# Designing a minibinder against a CdiI immunity protein

The target is a CdiI immunity protein domain-containing protein from Alteromonadales.

Target sequence: MNRLQALNEIINFGSNLELAAIRIHEFPFDTDEELITINRHHVEKVLKMFISGEISDEQVEQWANFIEGREDLNYDVFGNLIYILANPVLEGKLSISKARKFLDAI

Starting binder sequence: DDYEEIIEILAKNGNFSEVKSRFLERRESIKEARKALRKIRKKNDDDDDDDDDDDVKPLFKILRIFRFEYWILKKVLKLYALKEKKQ

The two are predicted to dock like this:
């Protein structure tokens, strides 16, 4: 599993997520380039998975924190939303009602 | 693990409002550093490769420091939130 594959598994909540979470630490943290841009599909999938109960609010928070911590990911278009999802202590616990509002706004 | 002592010290010496302010300031610092890094990466695409590697290393070091502080401050905020719930 290379860096790009590990990033995609984590961003997309893929079937190899647990392996990818281990493997990502084997690659240098510093990188020359942004490898993946976080787009509407990534955010939409995560919000829908939360609404359906497939992932918890804590897993959404961890996903958002991961994205904010990576120099090889570009999340500028969704920067404010990712900040909100990463910081329930400041912005409130994610609820199904909030997630549906976020889906409508993107 | 090893950071629990640092988190407790910061919580004891500060308050929610002060730590939140530092957290948001650090978030802005990270955003500015990422903007600077992206600008250097764009120059590397236009010019010679080797000289620009030395320009990014200080920014990565700064980003690692800022991100560590960002993570620590968030842990402090969570600790304050837990203590408030117990009251």
């Amino acid at each position: 599993m290379n860096r790009l594959q590990a990033l995609n598994e984590i961003i997309n909540f893929g079937s190899n997520l647990e392996l990818a979470a281990i493997r990502i630490h084997e690659f240098p943290f510093d990188t020359d380039e942004e490898l993946i841009t976080i787009n509407r599909h990534h955010v939409e999938k995560v919000l829908k998975m939360f609404i359906s109960g497939e992932i918890s609010d804590e897993q959404v928070e961890q996903w958002a924190n991961f994205i904010e911590g990576r120099e090889d990911l570009n999340y500028d278009v969704f920067g404010n939303l990712i900040y909100i999802l990463a910081n329930p202590v400041l912005e409130g616990k994610l609820s199904i009602s909030k997630a549906r509002k976020f889906l409508d706004a993107i | 693990d090893d950071y629990e002592e640092i988190i407790e010290i910061l919580a004891k010496n500060g308050n929610f409002s002060e730590v939140k302010s530092r957290f948001l300031e650090r978030r802005e610092s990270i955003k500015e550093a990422r903007k600077a890094l992206r600008k250097i990466r764009k120059k590397n695409d236009d010019d010679d490769d080797d000289d620009d590697d030395d320009d990014v290393k200080p920014l990565f070091k700064i980003l690692r420091i800022f991100r560590f502080e960002y993570w620590i401050l968030k842990k402090v905020l969570k600790l304050y939130a837990l203590k408030e719930k117990k009251q």

Every structure described here, and every gain, loss or tie, was estimated by computation rather than measured.

## 1. Arg38Lys

The starting design served as the first baseline. Its Arg38, on helix 2, formed salt bridges with the target's Glu34 and Asp76. With lysine there, the mutant performed about the same in silico and was not kept. Lys38 held Asp76, but both it and binder Arg34 lost their bridges to Glu34, suggesting that those bridges were dispensable.

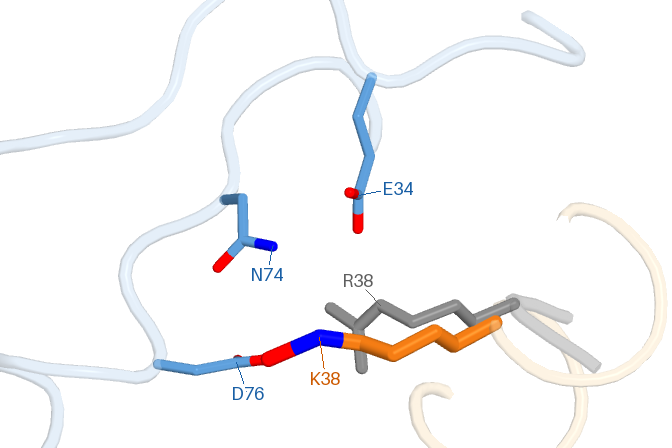
Arg38Lys near target Glu34, Asn74 and Asp76, with the old side chain in gray, the new one in orange and target residues in blue. Throughout, dashed lines are the polar contacts of just the one model drawn; the discussion ignores those that don't recur across predictions.

## 2. Phe23Arg

Arginine replaced Phe23, whose ring extended from helix 2 to rest against target Asn87 and Leu90. This mutant was predicted to bind far worse than the baseline. It could not be placed reliably on the target, so its contacts were unknown. A charged group was probably a poor substitute for an aromatic ring beside the nonpolar Leu90.

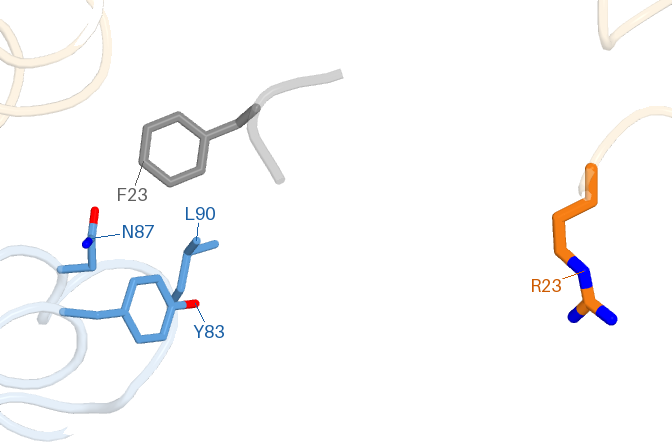
Phe23Arg, laid onto the baseline pose, with target Tyr83, Asn87 and Leu90.

## 3. Leu77Trp

Leu77, on helix 3, lay against target Val89 and Leu90. Changing it to tryptophan gave a mutant that underperformed the baseline by a wide margin in silico. No trustworthy arrangement of the complex emerged. Both side chains are hydrophobic, so the likelier difficulty was fitting the large, rigid indole into a leucine's space.

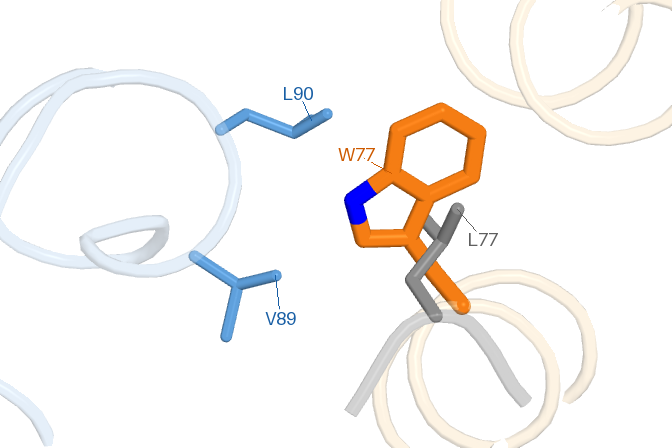
Leu77Trp with target Val89 and Leu90.

## 4. Arg41Leu/Leu77Phe

Arg41, on helix 2, hydrogen-bonded to the backbone of target Thr31, Asp32 and Glu71 and leaned on Asp32 and Glu33. It became leucine, while Leu77, beside target Val89 and Leu90, became phenylalanine. Predicted binding was far worse than the baseline's, and the binding mode was uncertain. Leucine's side chain cannot donate hydrogen bonds, and phenylalanine may have crowded its neighbors; either change could have been responsible.

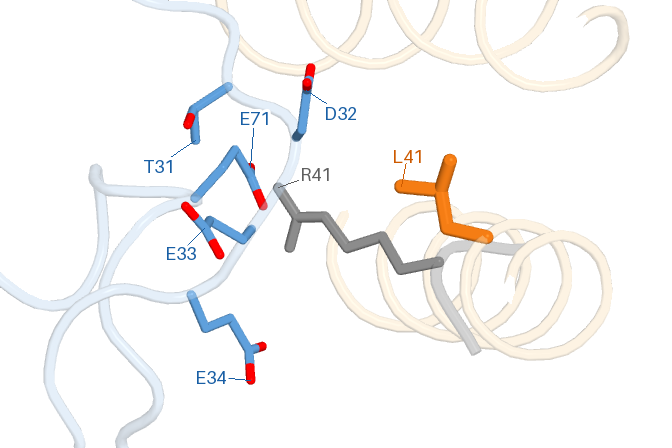
Arg41Leu, laid onto the baseline pose, with target Thr31, Asp32, Glu33 and Glu71.

## 5. Leu63Phe/Arg64Tyr

Aromatic rings replaced two helix 3 residues: Leu63, which touched target Glu71, and Arg64, which paired with target Asp30. The mutant underperformed the baseline in silico. Phe63 still met Glu71, but Tyr64 found no lasting partner, and binder Arg34 and Arg67 lost their salt bridges to Glu71. Reduced charge pairing with the target's acidic loops was a plausible cause.

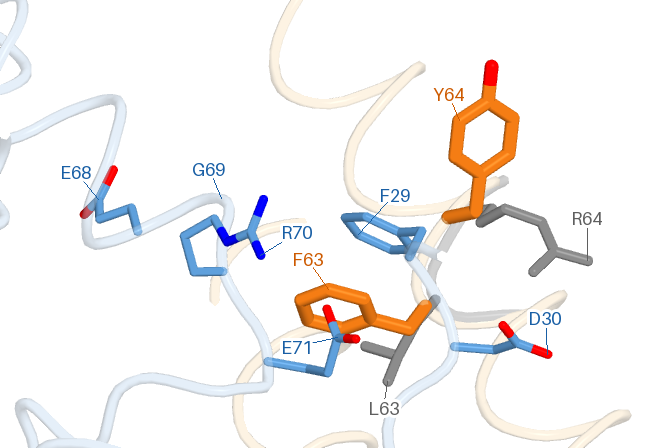
Leu63Phe/Arg64Tyr with target residues including Phe29, Asp30 and Glu71.

## 6. Lys20Glu/Arg41Trp

This mutant reversed the charge of Lys20, a helix 2 residue touching target Leu90, and put tryptophan in place of Arg41, the donor to the target backbone at Thr31, Asp32 and Glu71. It was predicted to bind far worse, with no dependable placement on the target. Tryptophan probably could not reproduce arginine's hydrogen bonds, and added negative charge may have been unwelcome near an acidic target.

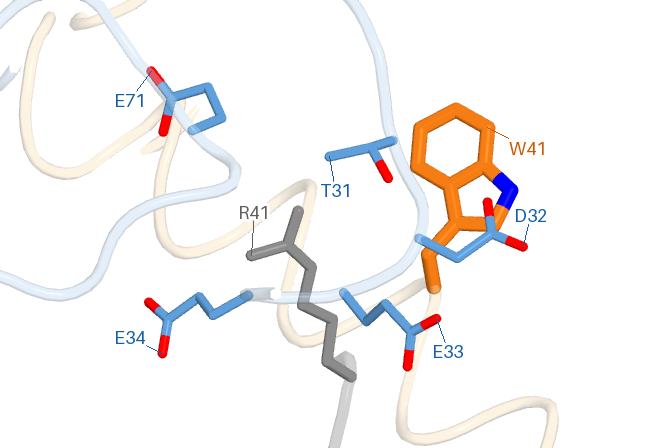
Arg41Trp, laid onto the baseline pose, with target Thr31, Asp32, Glu33 and Glu71.

## 7. Phe23His/Arg64Asn

Histidine replaced Phe23, which covered target Asn87 and Leu90, and asparagine replaced Arg64, the partner of target Asp30. In silico, the pair greatly underperformed the baseline. His23 contacted target Tyr83 instead, and Asn64 only grazed target Phe29 and Glu71. Binder Leu77 also slipped off target Val89, though binder Lys74 gained a bridge to target Glu68. Lost nonpolar contact, lost charge or both could account for the drop.

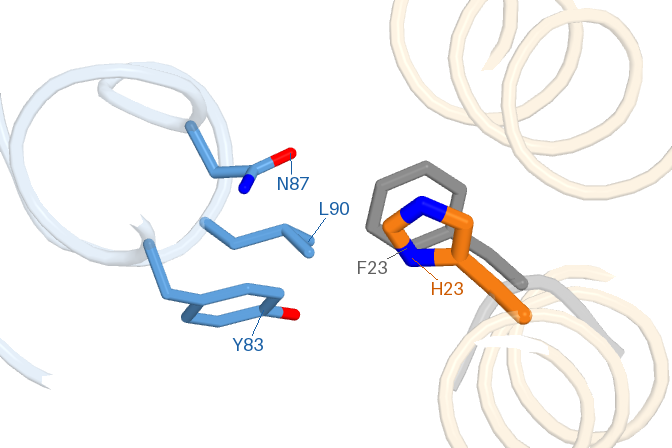
Phe23His with target Tyr83, Asn87 and Leu90.

## 8. Asn44Arg/Phe60Arg

Asn44, on helix 2, had no consistent target contact, whereas Phe60, on helix 3, lay against target Asp30, Thr31 and Glu71. With arginine at both positions, the mutant outperformed the starting design in silico and became the baseline.

Arg60 stayed against Asp30, hydrogen-bonded to the Thr31 backbone and formed salt bridges with target Asp32 and Glu71. Arg44 merely brushed Asp32, while binder Arg34 traded its Glu71 bridge for one with target Asp76. Positive charge probably suited these acidic loops better than a neutral ring, although this mutant could not separate the two changes.

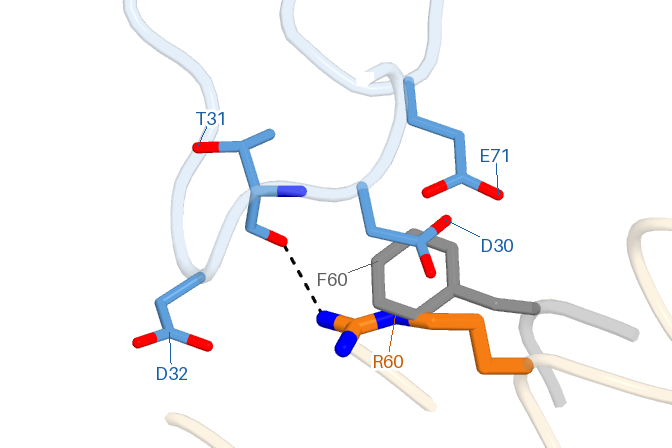
Phe60Arg with target Asp30, Thr31, Asp32 and Glu71.

## 9. Arg27Phe/Lys74Met

In the new baseline, Arg27 on helix 2 hydrogen-bonded to target Asn80 and rested on Tyr83. Lys74 on helix 3 paired with target Glu68 and hydrogen-bonded to Asn65, Asn87 and the Ala86 backbone. Making both nonpolar left the mutant predicted to bind far worse, and its position on the target was unresolved. Neither new side chain can donate a hydrogen bond, which likely left polar partners unsatisfied.

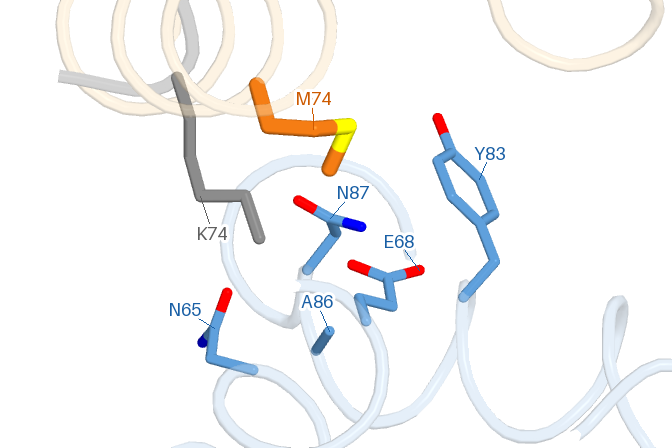
Lys74Met with target Asn65, Glu68, Tyr83, Ala86 and Asn87.

## 10. Arg44Met

Methionine replaced the recently introduced Arg44, which only skimmed target Asp32. Predicted binding was essentially unchanged, and arginine stayed. Met44 made no persistent contact with the target. Because the charge here could be removed at no evident cost, Arg60 probably supplied most of the gain in mutant 8.

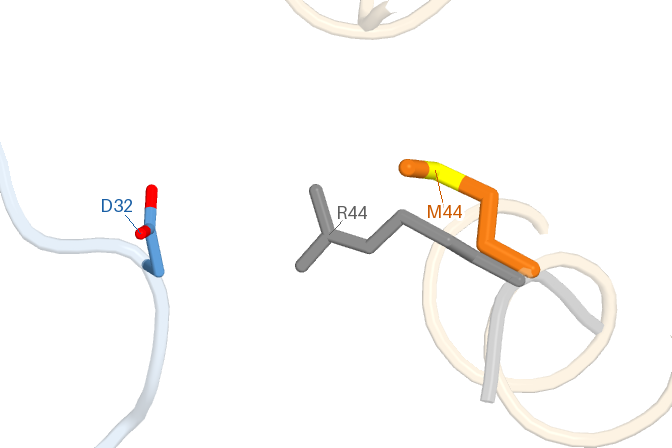
Arg44Met with target Asp32.

## 11. Lys20Asn/Arg41Lys

Lys20, lying against target Leu90, became asparagine, and Arg41, now bonded to the backbone of target Thr31 and Asp32, became lysine. The mutant underperformed the baseline heavily in silico. Asn20 scarcely reached Leu90, Lys41 kept Asp32 but lost Thr31, and binder Leu24 parted from target Tyr83. Charge alone may not suffice at position 41, where arginine's broad tip can span several backbone oxygens, but the shorter residue 20 was also a possible cause.

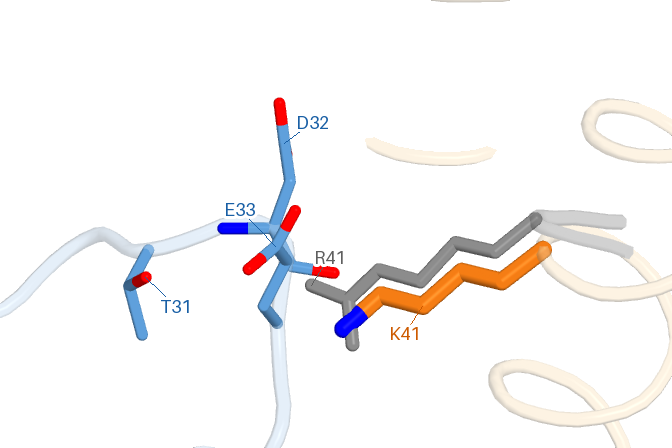
Arg41Lys with target Thr31, Asp32 and Glu33.

## 12. Arg67Leu

Arg67, on helix 3, touched target Phe29 and Gly69 and hydrogen-bonded to the Gly69 backbone. The leucine mutant was predicted to bind better and was carried forward as the baseline.

Leu67 simply sat against Gly69, but the binder's arginines rearranged. Arg44 gained a salt bridge to target Asp32, Arg64 gained one to target Glu71, and Arg60 reached the backbone of target Phe29. Some contacts lapsed, including binder Arg41's bond to target Thr31. Leucine may have fitted the exposed glycine backbone well while easing crowding and repulsion among neighboring arginines.

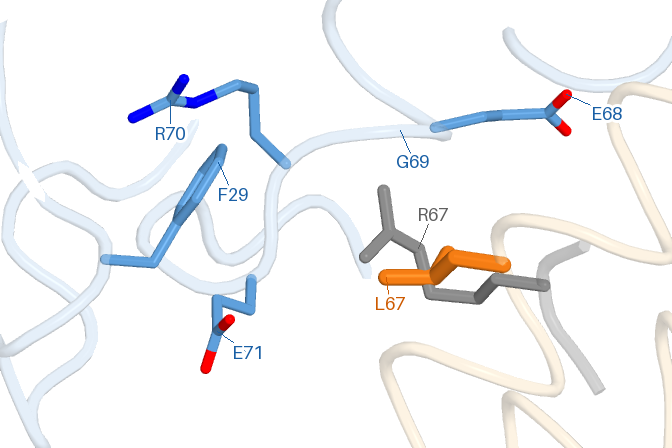
Arg67Leu with target Phe29, Glu68, Gly69, Arg70 and Glu71.

## 13. Arg27His/Val76Ala

Histidine replaced Arg27, which engaged target Asn80 and Tyr83, and alanine replaced Val76, a helix 3 residue with no regular target contact. The result was worse predicted binding than the baseline. His27 kept Tyr83 but lost the Asn80 hydrogen bond, and Ala76 stayed off the interface. New bonds from binder Tyr70 and Lys74 to target Asn87 did not compensate. Histidine's shorter reach may have mattered, as might altered packing within the binder.

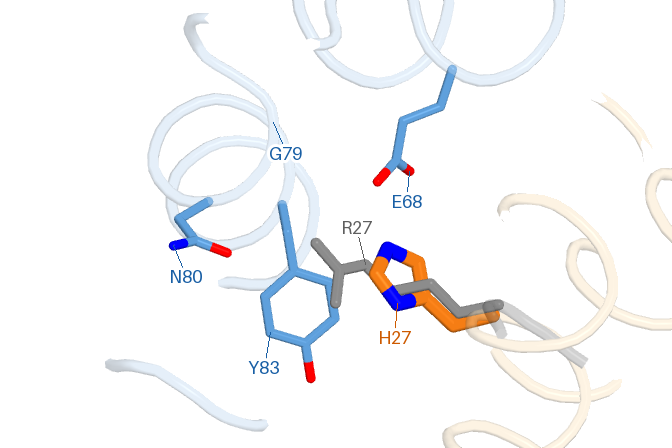
Arg27His with target Glu68, Gly79, Asn80 and Tyr83.

## 14. Asp51Glu/Leu63Thr

Asp51, in a binder loop without a steady target partner, became glutamate, and Leu63, now only lightly touching target Glu71, became threonine. This mutant underperformed in silico. Neither new residue engaged the target, and other contacts shifted both ways: binder Leu67 left target Gly69, while binder Arg60 gained a bridge to target Asp32. Threonine, which is less suited to helices than leucine, may have unsettled helix 3, but the contacts gave no clear explanation.

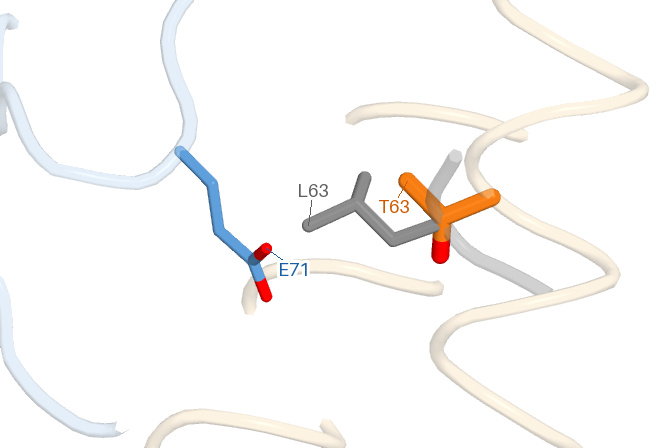
Leu63Thr with target Glu71.

## 15. Leu59Val

Leu59, on helix 3, made no sustained contact with the target. Shortened to valine, it gave a mutant that roughly matched the baseline in silico and was not adopted. Val59 also stayed clear of the target. Neighboring Arg60 lost its hydrogen bond to the backbone of target Thr31, apparently at little cost.

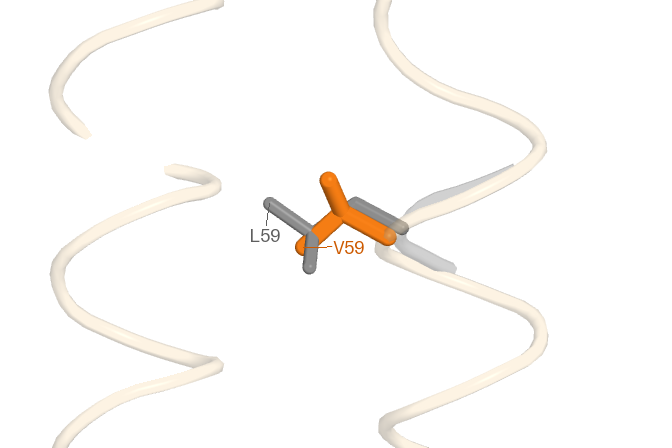
Leu59Val, with no target residue near enough to draw.

## 16. Asp54Ala

This change removed a negative charge at Asp54, a binder loop residue outside the interface. The mutant was predicted to bind about as well as the baseline, which was retained. Ala54 found no target partner, and binder Arg60 lost its bond to the backbone of target Phe29. The charge was probably too remote to matter.

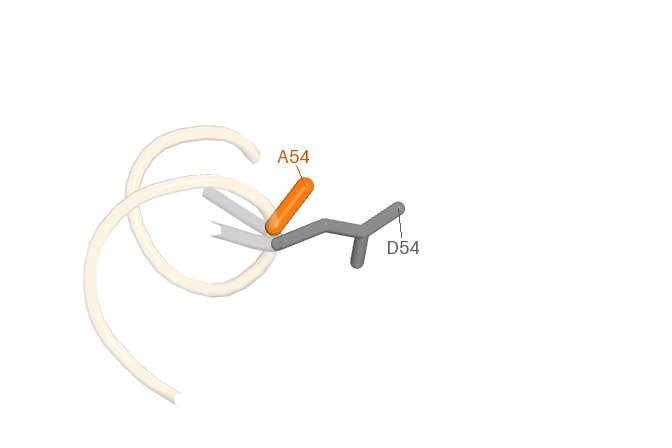
Asp54Ala, with no target residue close enough to appear.

## 17. Phe66Val/Leu77Ile

On helix 3, valine replaced Phe66, which had no stable target contact, and isoleucine replaced Leu77, which now touched only target Leu90. The mutant was about level with the baseline in silico and was not kept. Val66 remained off the interface, while Ile77 met target Val89 and Leu90. Together with the tryptophan and phenylalanine mutants, this suggested that position 77 suited a leucine-sized side chain.

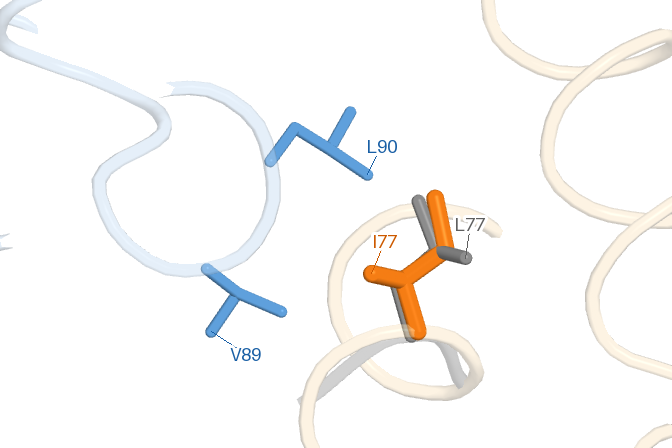
Leu77Ile with target Val89 and Leu90.

## What this target wants from a binder

The best design overall was mutant 12, carrying Asn44Arg/Phe60Arg/Arg67Leu. It was predicted to bind far better than the starting design, with a confidently modelled interface.

Final sequence: DDYEEIIEILAKNGNFSEVKSRFLERRESIKEARKALRKIRKKRDDDDDDDDDDDVKPLRKILRIFLFEYWILKKVLKLYALKEKKQ

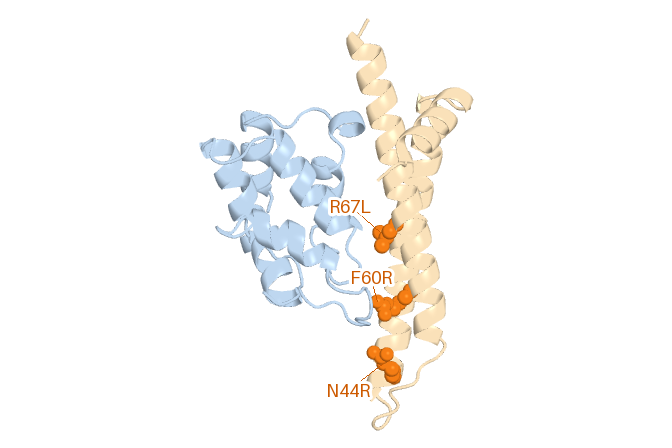
The final complex, with the target in pale blue, the binder in pale orange and side chains that differ from the start as orange spheres.

The predictions favored arginines facing the target's acidic loops around Asp30, Asp32 and Glu71, where they could pair with carboxylates and bond to backbone oxygens. The evidence was clearest for binder Arg60. Every mutant lacking Arg41 or Arg64 underperformed, though each carried a second change. Position 38 tolerated lysine, and position 44 tolerated methionine before Leu67 was introduced. Charge was not preferred everywhere: opposite target Gly69, leucine outperformed arginine at position 67.

Around target Val89 and Leu90, the predictions favored nonpolar side chains of fitting size, with phenylalanine at binder position 23 and leucine or isoleucine at 77. Paired changes gave more tentative support for keeping Lys20 against Leu90, and for the long hydrogen-bond donors Arg27, facing target Asn80, and Lys74, facing target Asn65 and Glu68.

The clearest choices to avoid were arginine at 23 and tryptophan at 77, each of which alone sharply reduced predicted binding. Less directly, the predictions also argued against replacing Leu63 with phenylalanine or threonine, and against making positions 27, 41 or 74 nonpolar.